# A nanobody against Dysosmobacter SecB

An arginine projects from a β-strand of the target, and the starting nanobody lays its CDR3 loop against it. The target is SecB from Dysosmobacter, a chaperone involved in protein export. Every structure here is computed, and every outcome comes from comparing predicted interfaces, with nothing measured.

Target sequence: MNMENNCILKLNHLLFDEITFNRVNFKSKNDLQVEFGFAFNKRENGEFVSSIRIIGTKKDEYNFVVRASGYFQISEAVEDSDILIQQNAIAIVFPYIRSQISLLTAQPEVDPVILPPMNIAQMVKESIENQHKTESSTTN

Starting nanobody: QVQLVESGGGLVRTGGSLRLSCAASGSNSKISMVKWYRQAPGLQREWIATILRNGSENYASSVEGRFTGSRENEETVYLYLNNLEPEDTAVYYCEVSLLYDVENYWGQGTQVTVSS

Co-folded model of the target and the binder:
Amino acid sequence: MNMENNCILKLNHLLFDEITFNRVNFKSKNDLQVEFGFAFNKRENGEFVSSIRIIGTKKDEYNFVVRASGYFQISEAVEDSDILIQQNAIAIVFPYIRSQISLLTAQPEVDPVILPPMNIAQMVKESIENQHKTESSTTN
Amino acid sequence: QVQLVESGGGLVRTGGSLRLSCAASGSNSKISMVKWYRQAPGLQREWIATILRNGSENYASSVEGRFTGSRENEETVYLYLNNLEPEDTAVYYCEVSLLYDVENYWGQGTQVTVSS
């Protein structure tokens, strides 16, 4: 596989579509729980938008939402699966969200949050598979 | 294709109770977060509650102690409206964030009318 065909991915814009933080009580001993959402939306002329949303919840203390969208251009038709393009695009967007969450939690009476390194490729693959399995499953 | 169904509104007397329902269905219908809003005639939309998947709840001071959220299952969240007053008359909306999705979905609203 020629890596040159997979490397032509230009980020034209990065937007934070949502940044919210809600404090509900004083510091708690509960763990932070984090939920991820991903989206990929094709546009015209090799453009597409790749988005990630992270919801963080520390029960009885706070919750936050950060959603960002990367606007990308690819210079040629991609014959690889959309999953490879989406994995690369999310990997470019993710550090921006990680930094924003660290900034958002750098406030009084909140333990700062630094998201650990994550396997973006695996996370994107699992997200796509869960959407597929959800469509074919009746058990919840 | 995700469908969001709100229900449970109606006409009640002062002091009465209602249960609002916010239910998602479709190919990706697992709810991560529900925010409840209301809009009285001539007023701006007001946030009133947030209910998260892990059971966390957050309420506006205007409804705290009277309204209670509850997660029924992964696709349905309730908002119990207790000790209703005429000032609670409004259209109530849910805004839903789904697991594995970045978009937020809005219901069409359900009317709550509290008579004296």

Numbering runs sequentially along each chain, without an antibody scheme. The arginine is target R53. Binder CDR2 lies over target Q33, T57 and N63, while CDR1 reaches toward the target's C-terminal tail. Each candidate is made from and compared with the template, the best design so far.

## L99→R

With L99→R in CDR3, predicted affinity rises. The leucine rests against target E35, whereas the arginine only grazes it, and binder N104 loses its hydrogen bond to target E18. A positive charge may suit this acidic neighbor, but no salt bridge appears and the contacts do not explain the gain. The replacement enters the template.

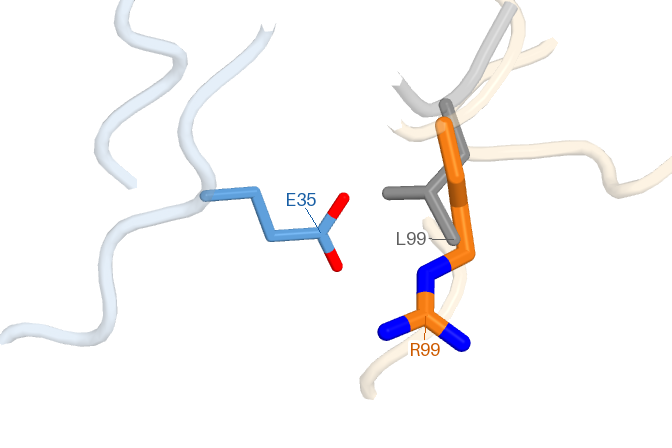
L99→R beside target E35, with the old side chain in gray, the new one in orange and target residues in blue. These views use one predicted model apiece and draw its polar contacts as dashes; the description keeps to bonds found in a majority of the models.

## S27→G, N58→L and L98→W

Combining S27→G, N58→L and L98→W makes predicted affinity fall sharply. In the template, these residues touch target T134, touch target V24 and make a backbone hydrogen bond to target R53, respectively. The candidate cannot be placed reliably, so no single replacement can be blamed.

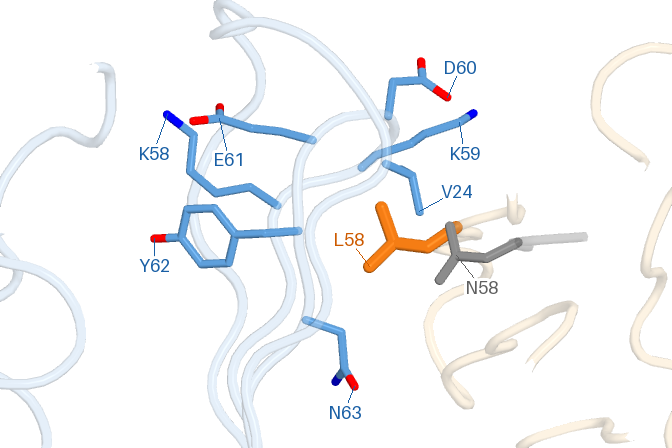
N58→L near target V24 and the stretch from K58 to N63.

## K30→R and V102→Y

Predicted affinity rises with K30→R and V102→Y. In CDR1, the lysine has no stable partner, while the arginine hydrogen-bonds to target N130. In CDR3, the tyrosine keeps most of the valine's packing, across target F38, A39, S51, I52, R53 and R67. It adds a hydrogen bond to target D17 and pairs its backbone with target F38, as binder Y100 now does with target F36.

Such pairing is how β-strands join, so CDR3 appears to extend the target's sheet. Both replacements are carried forward, with their shares of the gain unresolved here.

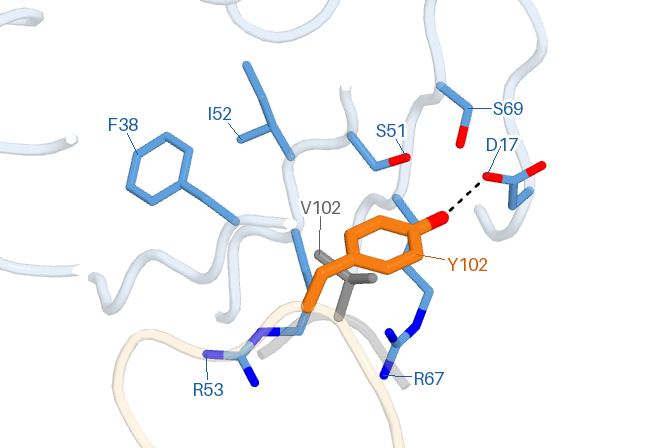
V102→Y among target D17, F38, S51, R53 and R67.

## N28→H, S97→D and Y102→K

Under N28→H, S97→D and Y102→K, predicted affinity falls steeply, and no dependable pose remains. In the template, N28 leans on target Q131, S97 skims target R53 and I55, and Y102 anchors CDR3. A lysine beside target R53 and R67 could be repelled, though the other replacements may also contribute.

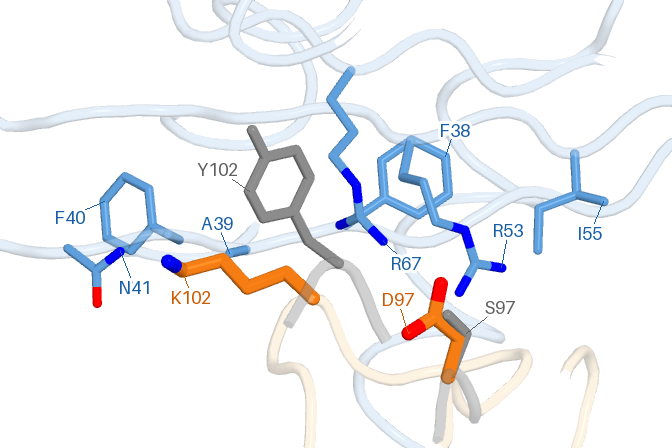
Y102→K and S97→D, laid onto the earlier design's pose, near target F38, R53, I55 and R67.

## L52→F

L52→F in CDR2 brings a rise in predicted affinity. The leucine reaches only target N63, but the ring also covers target I55 and T57, and binder N54 gains a hydrogen bond to target T57. Broader coverage of the sheet plausibly accounts for the gain. The template takes F52.

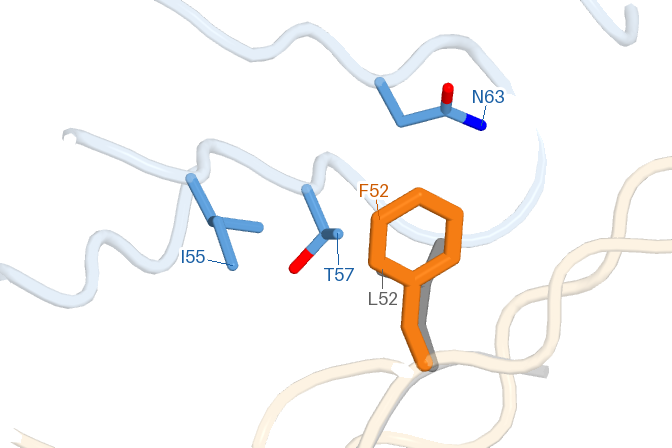
L52→F against target I55, T57 and N63.

## Y102→V

When Y102→V is made alone, predicted affinity falls. Valine packs on much the same surface but loses the hydrogen bonds to target D17, F38 and R67, and binder Y100 no longer pairs with target F36. This isolates a contribution from the tyrosine, probably through its polar reach and its support of the strand pairing. Y102 stays.

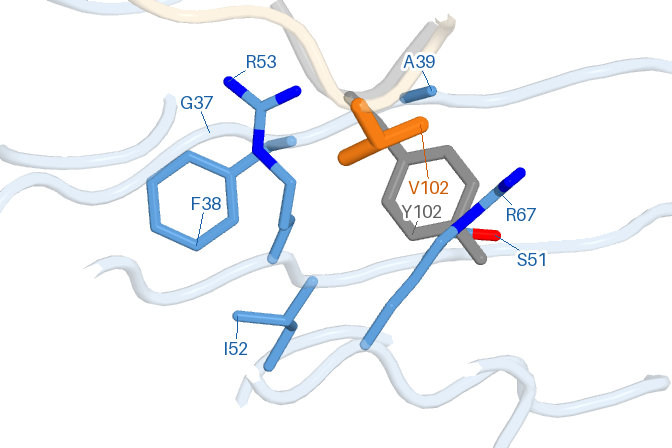
Y102→V beside target F38, S51, R53 and R67.

## S27→R

S27→R leaves predicted affinity about level. A backbone pairing with target K133 gives way to a backbone hydrogen bond with target T134. The exchange looks even, with no partner for the new charge, and the template keeps serine.

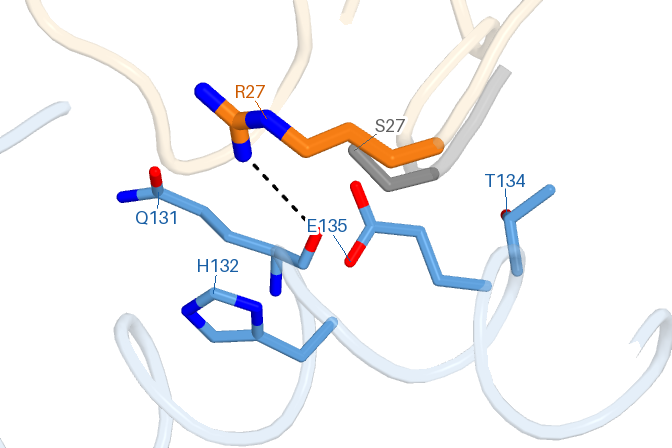
S27→R near target Q131, H132, T134 and E135.

## F52→L and Y102→D

A large fall in predicted affinity follows F52→L with Y102→D, and the pose becomes uncertain. Both rings are removed, one from target I55, T57 and N63 and the other from the CDR3 site. Aspartate might seem a match for the target's arginines, but it offers little packing surface and could be repelled by target D17. Its own effect is not isolated.

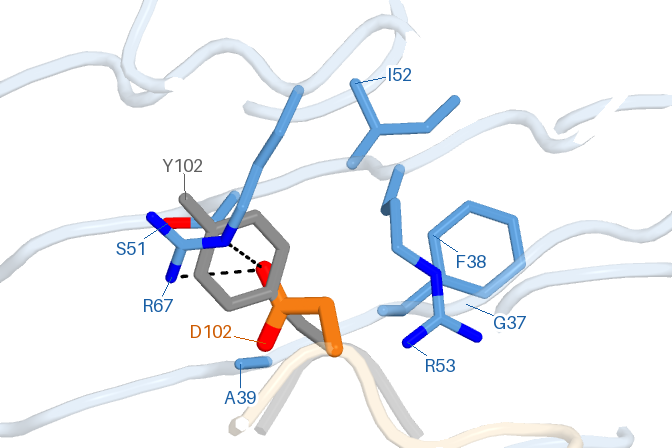
Y102→D near target F38, S51, R53 and R67.

## R30→K and Y102→L

For R30→K with Y102→L, predicted affinity falls a long way. Lysine drops the hydrogen bond to target N130. Leucine keeps the packing but not the bond to target D17, and CDR3 loses its backbone pairing with target F36 and F38. Hydrophobic bulk seems insufficient at binder position 102, although the lysine may share the cost.

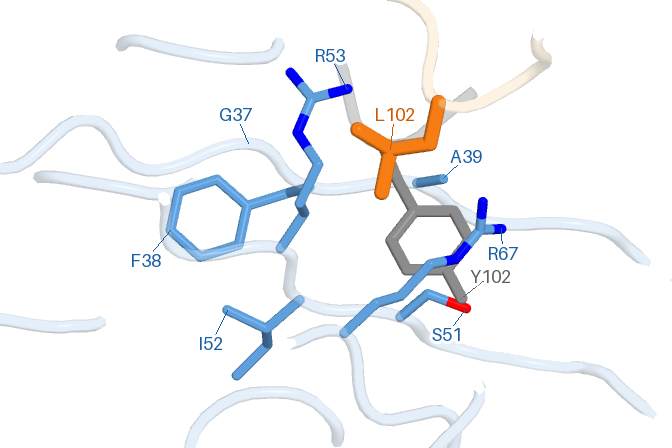
Y102→L against target F38, I52, R53 and R67.

## S29→T, Y100→S and D101→N

Predicted affinity falls with S29→T, Y100→S and D101→N. The backbone bonds at binder positions 100 and 101 survive, but serine trades the ring's packing on target S127 and N130 for a hydrogen bond to the latter. N101 leaves target Q131, T29 loses a faint contact with target T134, and binder R30 releases target N130. Together these suggest a looser hold on the target's helix.

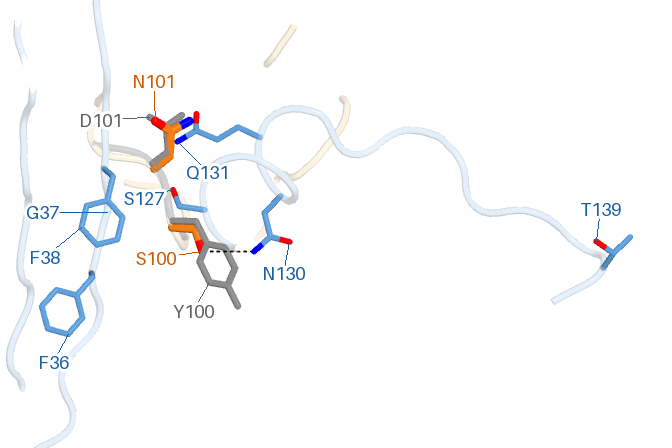
Y100→S and D101→N near target F36, F38, S127, N130 and Q131.

## E57→P

E57→P in CDR2 causes predicted affinity to fall markedly. The glutamate merely brushes target V24, and proline has no steady contact. Yet the hydrogen bonds from binder N54 to target Q33 and from binder R30 to target N130 both disappear. Proline restricts the backbone and lacks an amide hydrogen, so it may distort the loop and shift the binder.

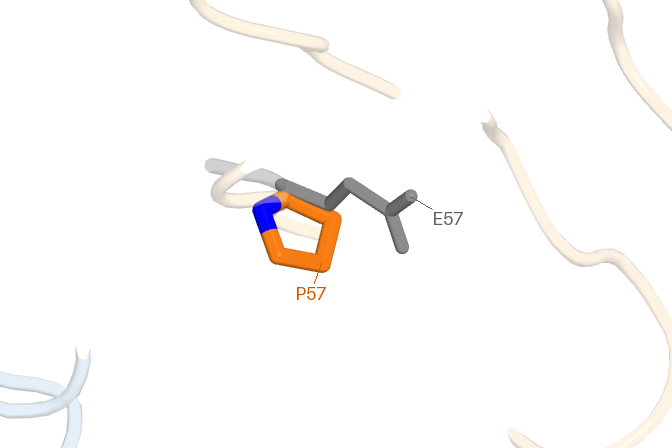
E57→P, with no target residue close enough to be drawn.

## G26→Y, S27→G and N28→Q

With G26→Y, S27→G and N28→Q in CDR1, predicted affinity falls. Neither Y26 nor Q28 finds a stable partner, so contacts with target T134 and Q131 go, and G27 loses the backbone pairing with target K133. Binder R30 and D101 also let go of the helix. The loop seems to sit less well overall.

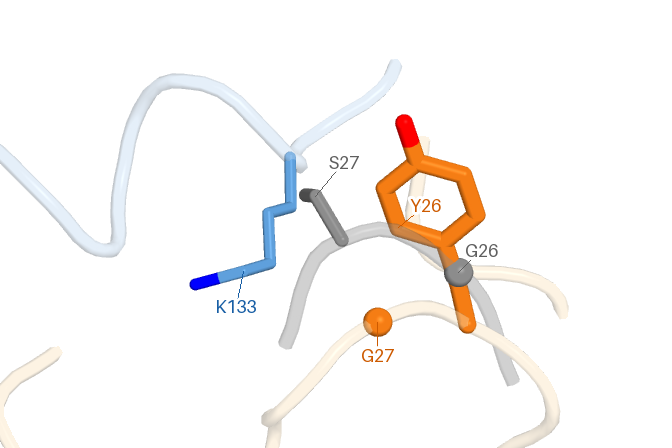
G26→Y and S27→G near target K133, with the old binder laid onto the new pose.

## S27→T and S97→T

S27→T and S97→T each add a methyl group, and predicted affinity falls. Where S97 has only slight contact, T97 packs on target R53 and hydrogen-bonds to target R67. However, T27 loses the pairing with target K133, binder Y100 that with target F36, and binder R30 its bond to target N130. The local gains apparently do not cover these losses.

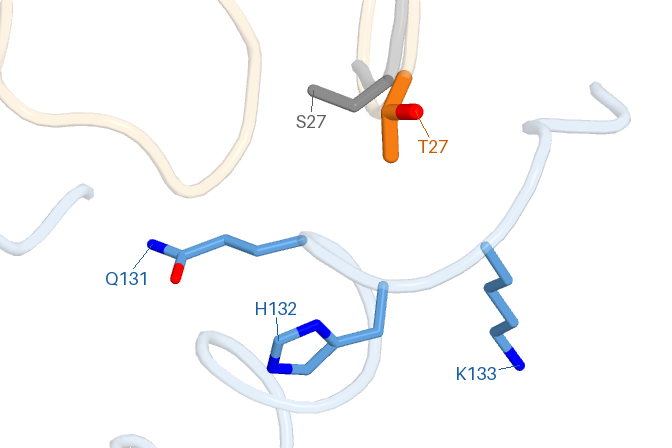
S27→T beside target Q131, H132 and K133.

## N58→F

After N58→F in CDR2, predicted affinity falls. A hydrogen bond to target N63 is exchanged for packing on target V24 and N63. In this template, the ring's contact seems worth less than the polar bond, so asparagine remains.

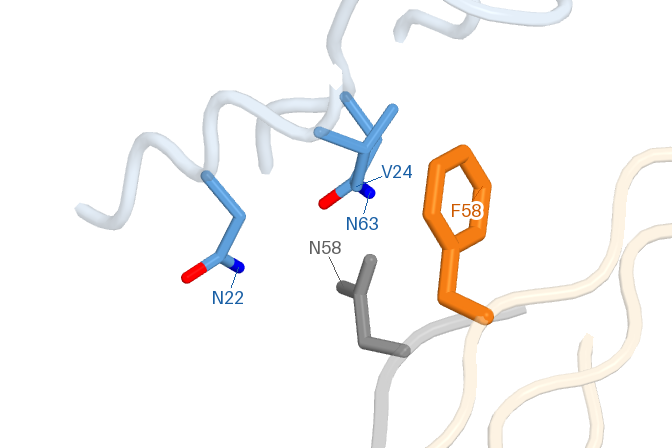
N58→F near target N22, V24 and N63.

## F52→L, N54→F and S56→Y

Predicted affinity rises when F52→L, N54→F and S56→Y are combined. F54 swaps hydrogen bonds to target Q33 and T57 for packing on both and on target E35. S56 only skirts target T57 and K59, whereas Y56 spreads over target N22, V24, E61, Y62 and N63 and hydrogen-bonds to the last. Binder G55 also pairs its backbone with target D60.

L52 gives up target I55, binder N58 loses its bond to target N63, and the salt bridge from binder K35 to target E18 breaks. The wider coverage by the new rings probably outweighs these losses, though no replacement is isolated. All three join the template.

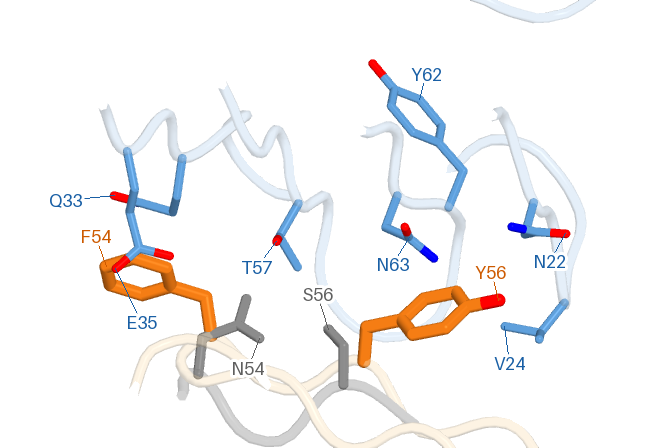
S56→Y and N54→F over target N22, V24, Q33, E35, T57, Y62 and N63.

## Y56→L and N58→S

Y56→L with N58→S holds predicted affinity roughly steady. Leucine packs on target V24, T57 and Y62 without the bond to target N63, serine draws back from target V24, and the pairing with target D60 is lost. The contacts do not explain why this costs so little, but tyrosine appears dispensable at binder position 56. The template is unchanged.

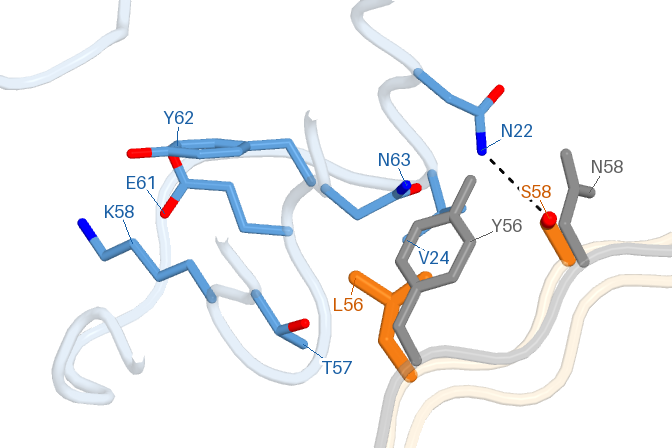
Y56→L and N58→S near target V24, T57, Y62 and N63.

## Y100→N and Y102→S

On making Y100→N and Y102→S, predicted affinity falls heavily. N100 loses the packing on the helix and the pairing with target F36. S102 hydrogen-bonds to the backbone of target A39 and S51 but no longer reaches target D17 or packs on target R67. Small polar residues seem unable to stand in for the two rings, even with new bonds elsewhere.

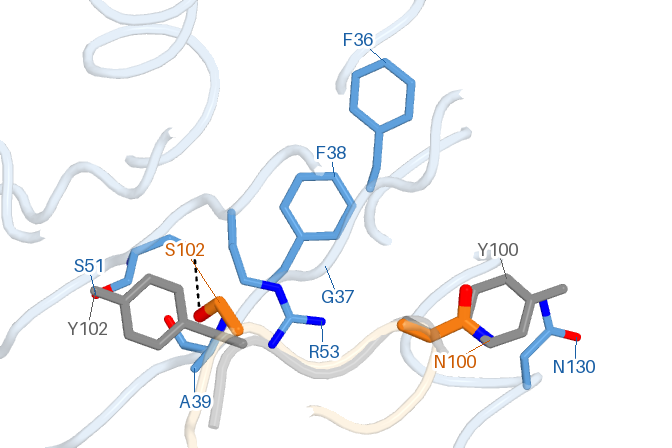
Y102→S and Y100→N near target F36, F38, A39, S51, R53 and N130.

## F54→N, Y56→A and Y102→V

With F54→N, Y56→A and Y102→V, the fall in predicted affinity is large. N54 retains only target T57, A56 hardly reaches the surface, and V102 again lacks the bond to target D17. The backbone pairings with target D60 and F36 vanish. The fall exceeds that from Y102→V alone in an earlier template, suggesting that the CDR2 side chains matter too.

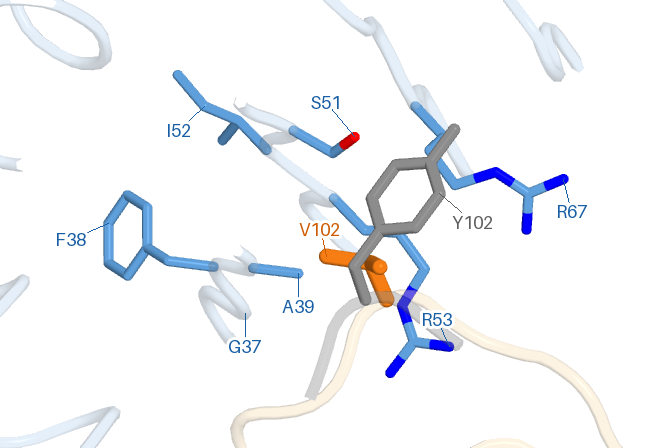
Y102→V against target F38, S51, R53 and R67.

## The final design

The best design carries K30→R, N54→F, S56→Y, L99→R and V102→Y, with position 52 back at leucine. Its modelled interface is confident, and its predicted affinity is far above that of the start.

Final nanobody: QVQLVESGGGLVRTGGSLRLSCAASGSNSRISMVKWYRQAPGLQREWIATILRFGYENYASSVEGRFTGSRENEETVYLYLNNLEPEDTAVYYCEVSLRYDYENYWGQGTQVTVSS

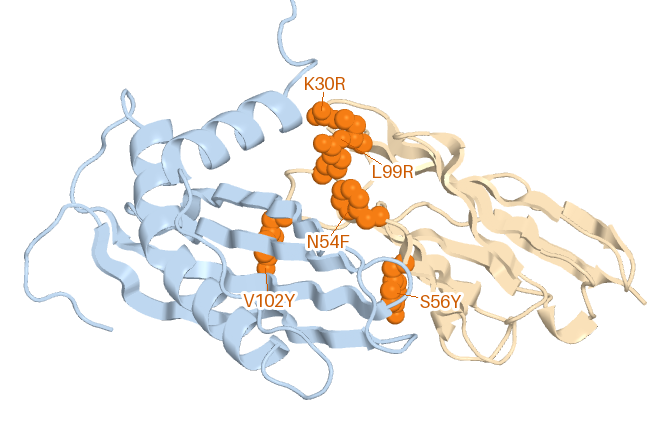
The final complex, with the target in pale blue, the binder in pale orange and side chains that differ from the start as orange spheres.

## What the predictions favor

The predictions favor a CDR3 that pairs with the target's strand at F36 and F38. Tyrosine at binder position 102 has the firmest support: it packs against target R53 and R67 while reaching target D17, and every candidate that replaces it has lower predicted affinity. Binder Y100 and R30 hold the helix around target N130, although neither is tested alone. Arginine is preferred to leucine at binder position 99, for reasons the contacts leave open.

In CDR2, the predictions favor broad packing, with phenylalanine at binder position 54 over target Q33, E35 and T57, and tyrosine or possibly leucine at 56 near target V24 and Y62. Phenylalanine at 52 helps before those replacements but is untested alongside them.

The models argue against proline at binder position 57, phenylalanine at 58, and combinations that put small, aliphatic or charged residues at 102. No tested change to binder positions 26 to 29 brings a gain, and a new local contact seems a poor trade when it disturbs the CDR3 strand pairing.